# An antibody Fv against Amblyomma putative selenoprotein W 2a

The starting design was an antibody Fv set against putative selenoprotein W 2a from Amblyomma, or possibly one domain of it. All structures and binding effects here were computed, not measured. Numbering runs sequentially along each chain.

Target: MRLRPRFEDLKRRILAKVPHATVTGATGRTRSFEVEINGVAVYSKLKNDRFPNFEEVVTRVLEASEGKPVQPVTGTQ

Starting design: VH: EVKLLESGPGLVAPSESLSITCTISGFSLANNNISWIRQPPGKGLEWLGVILPNNQTFFNSLFKSRLSITRDNSKSQVFLEMDSLQTDDTAMYYCAKLTSAPPGGYWGQGTSVTVSS VL: EIVMTQSPKFMSTSIGDRVNITCKATQNVLEFVTWYQQKPGQSPQALIFLADERATGVPARFTGSGSGTDFTLTINNVKSEDLADYFCLQLTQQPLTFGSGTKLEIK

Predicted starting complex, target first:
Amino acid sequence: MRLRPRFEDLKRRILAKVPHATVTGATGRTRSFEVEINGVAVYSKLKNDRFPNFEEVVTRVLEASEGKPVQPVTGTQ
Amino acid sequence: EVKLLESGPGLVAPSESLSITCTISGFSLANNNISWIRQPPGKGLEWLGVILPNNQTFFNSLFKSRLSITRDNSKSQVFLEMDSLQTDDTAMYYCAKLTSAPPGGYWGQGTSVTVSS
Amino acid sequence: EIVMTQSPKFMSTSIGDRVNITCKATQNVLEFVTWYQQKPGQSPQALIFLADERATGVPARFTGSGSGTDFTLTINNVKSEDLADYFCLQLTQQPLTFGSGTKLEIK
């Protein structure tokens, strides 16, 4: 499974809503897609065997940018 | 190979400040969070705070007013400053990459700090 | 702040035994728990991440289980090299918090 296009798609969606966000990624282990916001774990594809709901990820990033506590992403795509 | 190495003063007098340097190799500091953790003798681990790639910091509220975390990406270094040390700040101090992502986190070897008059 | 209540605080066991160490969180932390081993004089080393995934090089006799608020580290067939302190860590909410630790002694 190729993950780079998914990362770039998520990054675009985040920056569209939160232009000042810093979005980083690294080449991960095979089949993983792990998401952290401000150093807090919010989603694991390794455990869920599915990509996160990208709209929910964007919502959590927006909430964090407003100073709210970081919350996990529970929805999948 | 990932390596984190702490360097600190060893001994600090009460009411003085602590400065510890974490030197990193094997991964990009510019793209990663680095946390500071301490372990008082014979006790458990306490998370002190974290610095993010965008230089934003978050601190444990118990230490928040006394802590500063900064970094220098060109030297691959992260710095911990803590003010107004007392004897109960005696501990082993660690820098670490804490993550739930494979292959898990990485810790430095730690540096011992003793606060004694 | 999420409190991680770890038990037991001390465990004295014999080689070959099975040991269970528990962490209970005051709030739902999903699967975002890491178990650490800290041998005497060393820094913590990851054993289990995401509640049940063994870190590289960790023997199969170490297993993790649980989700939500209740987590268990199981050590099967305890060996002398398992003499260590064991800690859980939750990564769901800042401040990140550790369990108080379990000292495992081998008889």

VH lay against the target's E34–E36 strand and the loop residues R29 and N38. VL covered the target's V40–S44 strand, the helical L46 and K47, and P72. Each candidate was built on and compared with the baseline, the best design up to that point.

## The VL surface and the edge of CDR-H3

The first candidate was VL L30F/L50F. L30 had rested on target P72, and L50 on target S44, L46 and K47. After these replacements, predicted affinity fell below the baseline. No reliable pose emerged, so crowding by either ring was only a possibility.

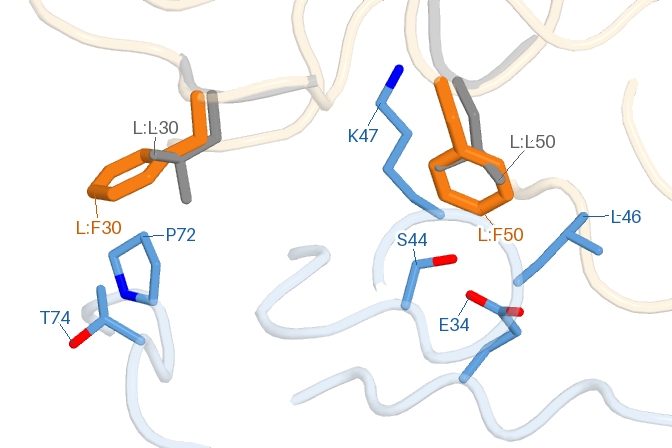
VL L30F/L50F near target S44, L46, K47 and P72, with old side chains gray, new ones orange and target residues blue. These views use one predicted model apiece and draw its polar contacts as dashes; the text follows the consensus of the predictions, so the two can differ.

VH S100A came with VL Q94L. S100 had grazed target E36 and A41, while Q94 had hydrogen-bonded to the backbone of target N38 and leaned on V40. The prediction, in short, was no real change, and the baseline stayed. L94 kept only the V40 contact, and the backbone of A100 bonded to E36, so a loss and a gain may have cancelled.

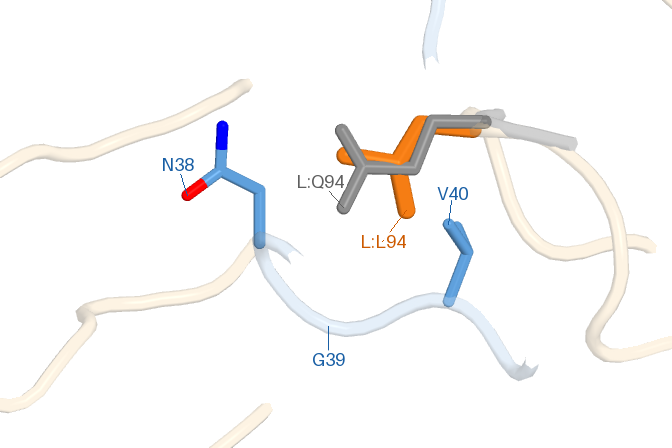
VL Q94L beside target N38, G39 and V40.

VL F32I replaced the CDR-L1 ring that lay across target A41, V42 and Y43. It appeared to impair predicted binding severely, and the complex could not be modelled with confidence. A branched aliphatic side chain probably could not reproduce the ring's broad, flat contact with the strand.

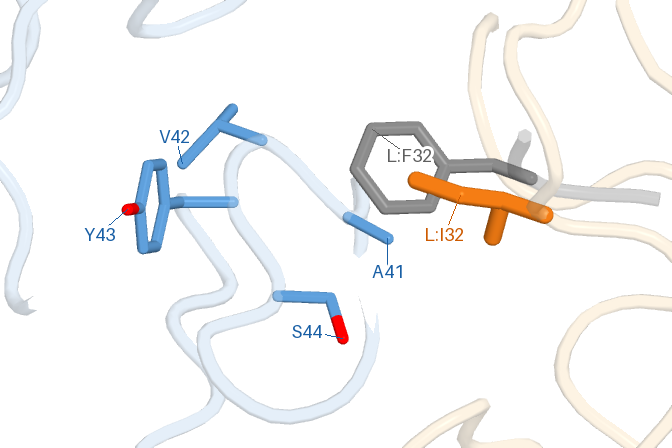
VL F32I with target A41 to S44.

## The N38 loop and the adjoining strand

VH L52N changed a CDR-H2 leucine that had pressed against target N38. Against the baseline, its predicted binding was stronger, and it became the new baseline. N52 hydrogen-bonded to N38, suggesting that this polar loop residue was better served by an amide than by a hydrocarbon. Its neighbours engaged too: VH N33 met target N38, VH P53 met T22, and VH N54 bonded to the H20 backbone, although VH P102 left E34.

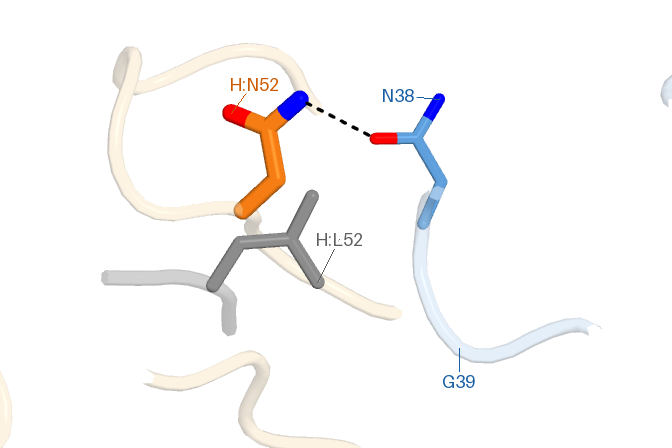
VH L52N beside target N38 and G39.

In VL D52Q/L91I, the original D52 had formed a salt bridge with target K47, and L91 a backbone-to-backbone hydrogen bond with target A41. This candidate was predicted to be a poorer binder than the baseline. I91 kept its bond and added packing on A41, and VL E53 settled against K47, but Q52 hardly reached that lysine. The missing charge pair was the likelier cost, though neither replacement was tried alone.

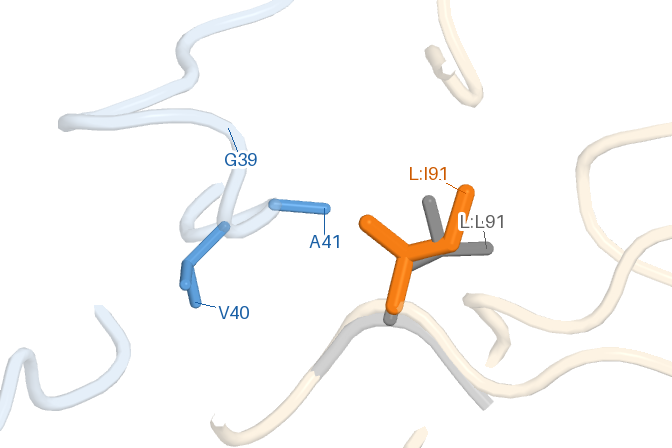
VL L91I with target G39, V40 and A41.

VH N52Y put an aromatic ring in place of the amide bonded to target N38. The model then showed a large loss in affinity relative to the baseline and gave no dependable pose. Tyrosine was plausibly too bulky to let CDR-H2 sit close to the target.

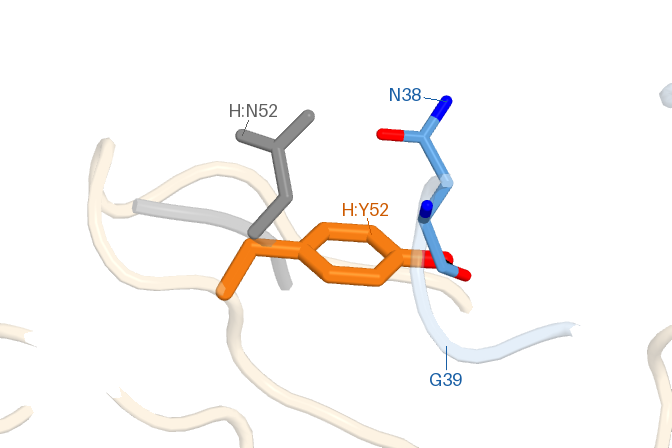
VH N52Y beside target N38 and G39.

## CDR-H3 and the neighbouring VL loops

VH T99S/P103D altered a threonine hydrogen-bonded to target E36 and a proline with no steady target contact. The short version was better predicted binding, and both replacements were carried forward. S99 preserved the E36 bond, D103 formed a salt bridge with target R29, and VH P102 picked up L46. Giving the arginine an acidic partner seemed the main benefit, although the two replacements were not separated.

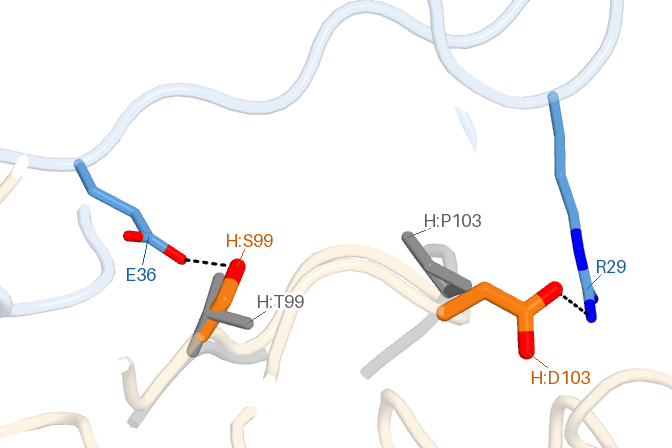
VH T99S/P103D with target R29 and E36.

VL F32S/L96E made two hydrophobic positions polar: F32, which covered target A41 to Y43, and L96, which only brushed target G39. The pair appeared to damage predicted binding badly, leaving no trustworthy pose. Losing the ring fitted the F32I result, but a partly buried glutamate could also have contributed.

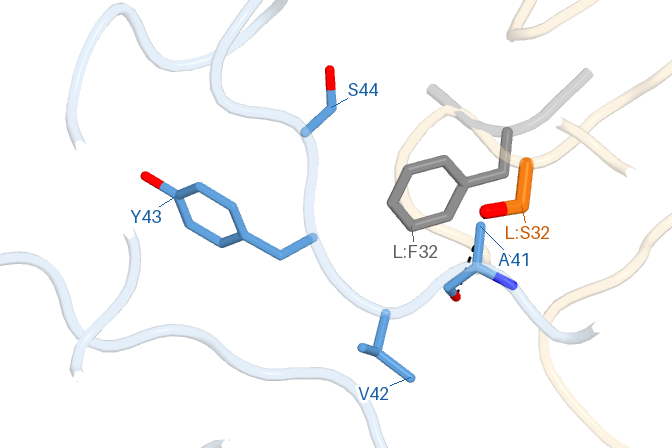
VL F32S with target A41 to S44.

VH S100H was combined with VL E53I. In this baseline, S100 bonded to target E36 through both backbone and side chain, and E53 formed a salt bridge with target R29. Modelled binding was stronger than the baseline's, and both replacements were kept.

H100 retained the E36 bonds, packed against target E34, V35, E36 and A41, and hydrogen-bonded to the Y43 backbone. Its polar ring probably filled space between the strands that serine had left open. I53 traded the salt bridge for hydrophobic contact with target L46, perhaps affordably because VH D103 already paired with R29. The credit could not be divided between them.

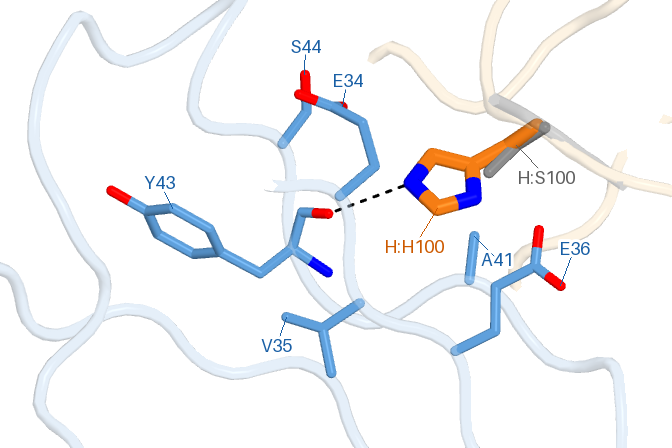
VH S100H among target E34, V35, E36, A41, Y43 and S44.

VL F32V shrank the side chain spanning target A41, V42 and Y43. The result was computed to be a poorer binder than the baseline. V32 reached only A41, and VL L30 left target P72, while VH H100 lost V35 and gained a bond to E34. Reduced coverage of the strand was the likely cause; the contacts did not explain why the penalty was milder than for isoleucine on an earlier baseline.

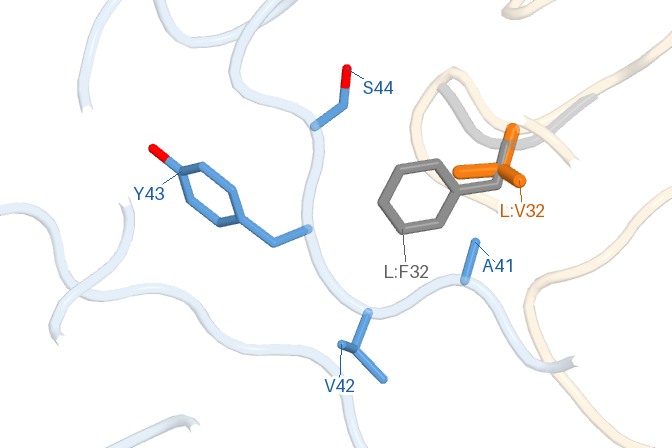
VL F32V with target A41 to S44.

VH P102Y came with VL L30I. P102 had sat against target R29 and L46, and L30 against target P72. After these replacements, the binder was expected to lose affinity relative to the baseline. I30 still met P72, but Y102 lay against target A26 and G28 instead, bonding to the A26 backbone. VH H100 gained a bond to E34 and VL F49 touched R29, yet the S99–E36, N54–T22 and H100–V35 contacts between VH and target disappeared. Proline may have held CDR-H3 in a shape that suited its neighbours.

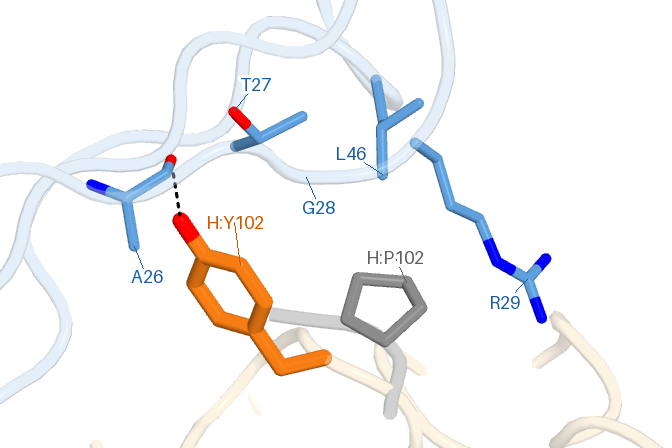
VH P102Y with target A26 to R29 and L46.

## Polar contacts of VH

VH N52L/D103N restored the original leucine where asparagine had bonded to target N38, and neutralised the aspartate paired with target R29. The forecast was worse binding than the baseline. L52 merely packed on N38, N103 held no steady contact, and VH N33, P53 and N54 lost their contacts with target N38, T22 and the H20 backbone, respectively. Both lost polar interactions probably mattered.

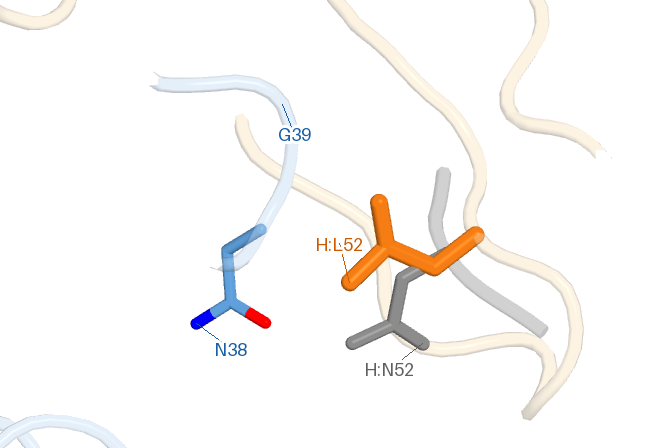
VH N52L beside target N38 and G39.

VH N52Q lengthened the amide bonded to target N38 by a methylene group. This appeared to weaken predicted binding. Q52 still bonded to N38 and also packed on it, but the same supporting contacts from VH N33, P53 and N54 vanished. The position therefore seemed to need a short side chain as well as a polar one.

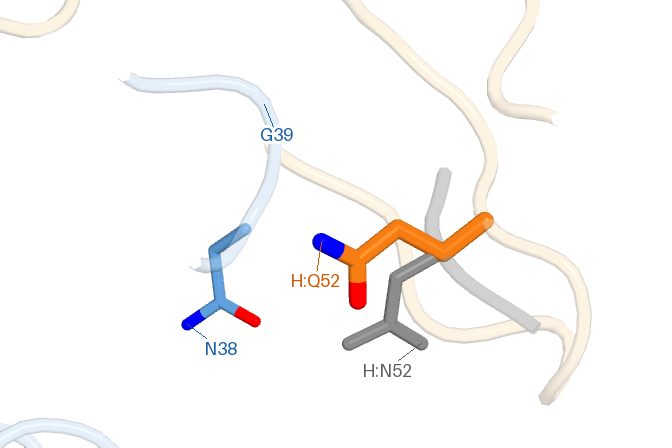
VH N52Q beside target N38 and G39.

## The VL loops and CDR-H1

VL T92K/Q93Y changed two peripheral CDR-L3 residues. T92 had skimmed target V40, A41, V70 and P72, and Q93 just V40. Compared with the baseline, predicted binding was weaker. K92 leaned on P72 and Y93 found no lasting partner, but these contacts did not account for the decline.

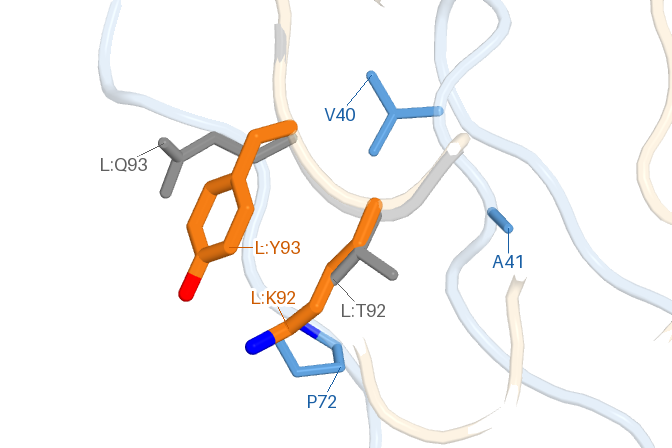
VL T92K/Q93Y near target V40, A41 and P72.

VL L50F was then tried alone. L50 had nestled against target S44, L46 and K47, with a backbone hydrogen bond to K47. The candidate was predicted to be a much poorer binder than the baseline. F50 kept all those contacts and added target E34, so contacts alone offered no explanation. The rigid ring may have fitted badly beside the helix, which would also agree with the L30F/L50F result.

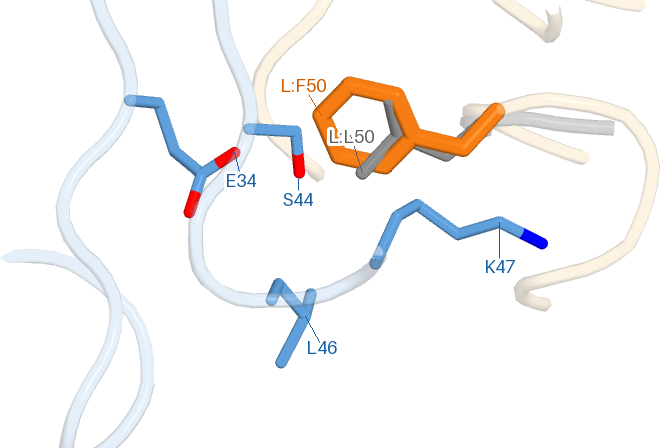
VL L50F with target E34, S44, L46 and K47.

VH N33L replaced a CDR-H1 asparagine that rested against target N38. Afterwards, the binder showed parity with the baseline in computed affinity, and the replacement was not kept. L33 packed on N38 too, although VH N54 lost its bond to the target's T22 backbone. Similar size apparently sufficed here, regardless of polarity.

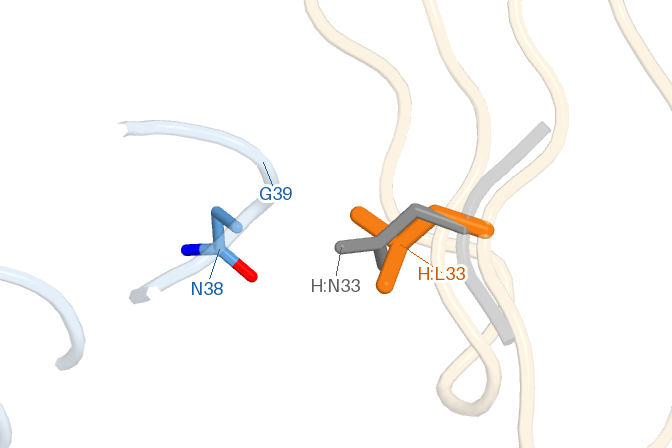
VH N33L beside target N38 and G39.

VL F32Y/D52V added a hydroxyl to the ring on target A41 to Y43 and removed the acid paired with target K47. In brief, binding was predicted to be worse. Y32 kept the packing and bonded to the V42 and Y43 backbone, but V52 scarcely met K47, and VL L50 lost its backbone bond to that lysine. As with D52Q, the lost salt bridge was the chief suspect, leaving tyrosine's own effect unknown.

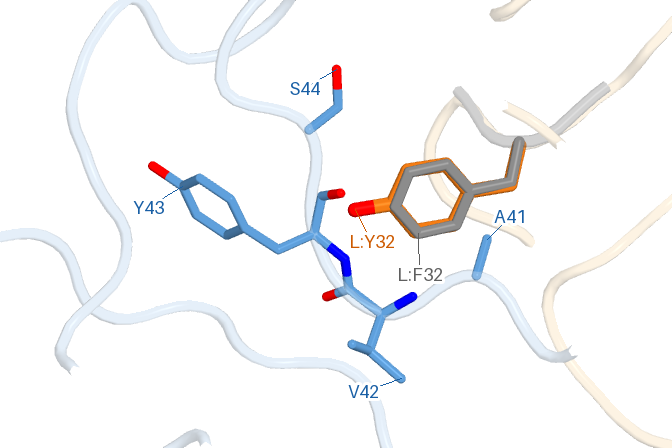
VL F32Y with target A41 to S44.

## What the target wants from a binder

The best design carried VH L52N/T99S/S100H/P103D and VL E53I. It had a confidently modelled interface and was predicted to bind far better than the start.

Final design: VH: EVKLLESGPGLVAPSESLSITCTISGFSLANNNISWIRQPPGKGLEWLGVINPNNQTFFNSLFKSRLSITRDNSKSQVFLEMDSLQTDDTAMYYCAKLSHAPDGGYWGQGTSVTVSS VL: EIVMTQSPKFMSTSIGDRVNITCKATQNVLEFVTWYQQKPGQSPQALIFLADIRATGVPARFTGSGSGTDFTLTINNVKSEDLADYFCLQLTQQPLTFGSGTKLEIK

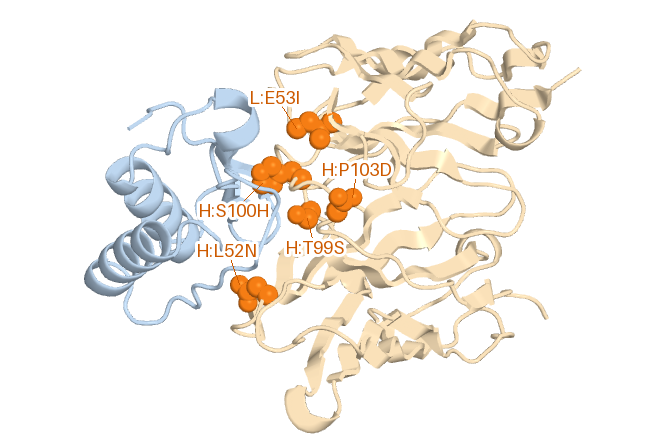
The whole final complex, with the target pale blue, the binder pale orange and side chains differing from the start as orange spheres.

On VH, the predictions favored a short amide at 52, bonded to target N38 and compatible with CDR-H2 reaching H20 and T22. In CDR-H3 they favored a small hydroxyl at 99 for target E36, histidine at 100 between the strands, proline at 102, and an acid at 103 for target R29, though all of these were judged in paired replacements.

On VL, they favored an aromatic ring at 32 over target A41 to Y43, leucine at 50 against the helix, and an acid at 52 for target K47. Isoleucine at 53, against target L46, did well alongside VH H100. VH 33 tolerated leucine, as did VL 94 when paired with VH S100A.

The predictions argued against longer or nonpolar side chains at VH 52, non-aromatic ones at VL 32, and phenylalanine at VL 50. Candidates that removed the charge at VL 52 or VH 103 also fared worse. Extra contacts were no guarantee of better predicted binding, particularly when neighbouring residues lost theirs.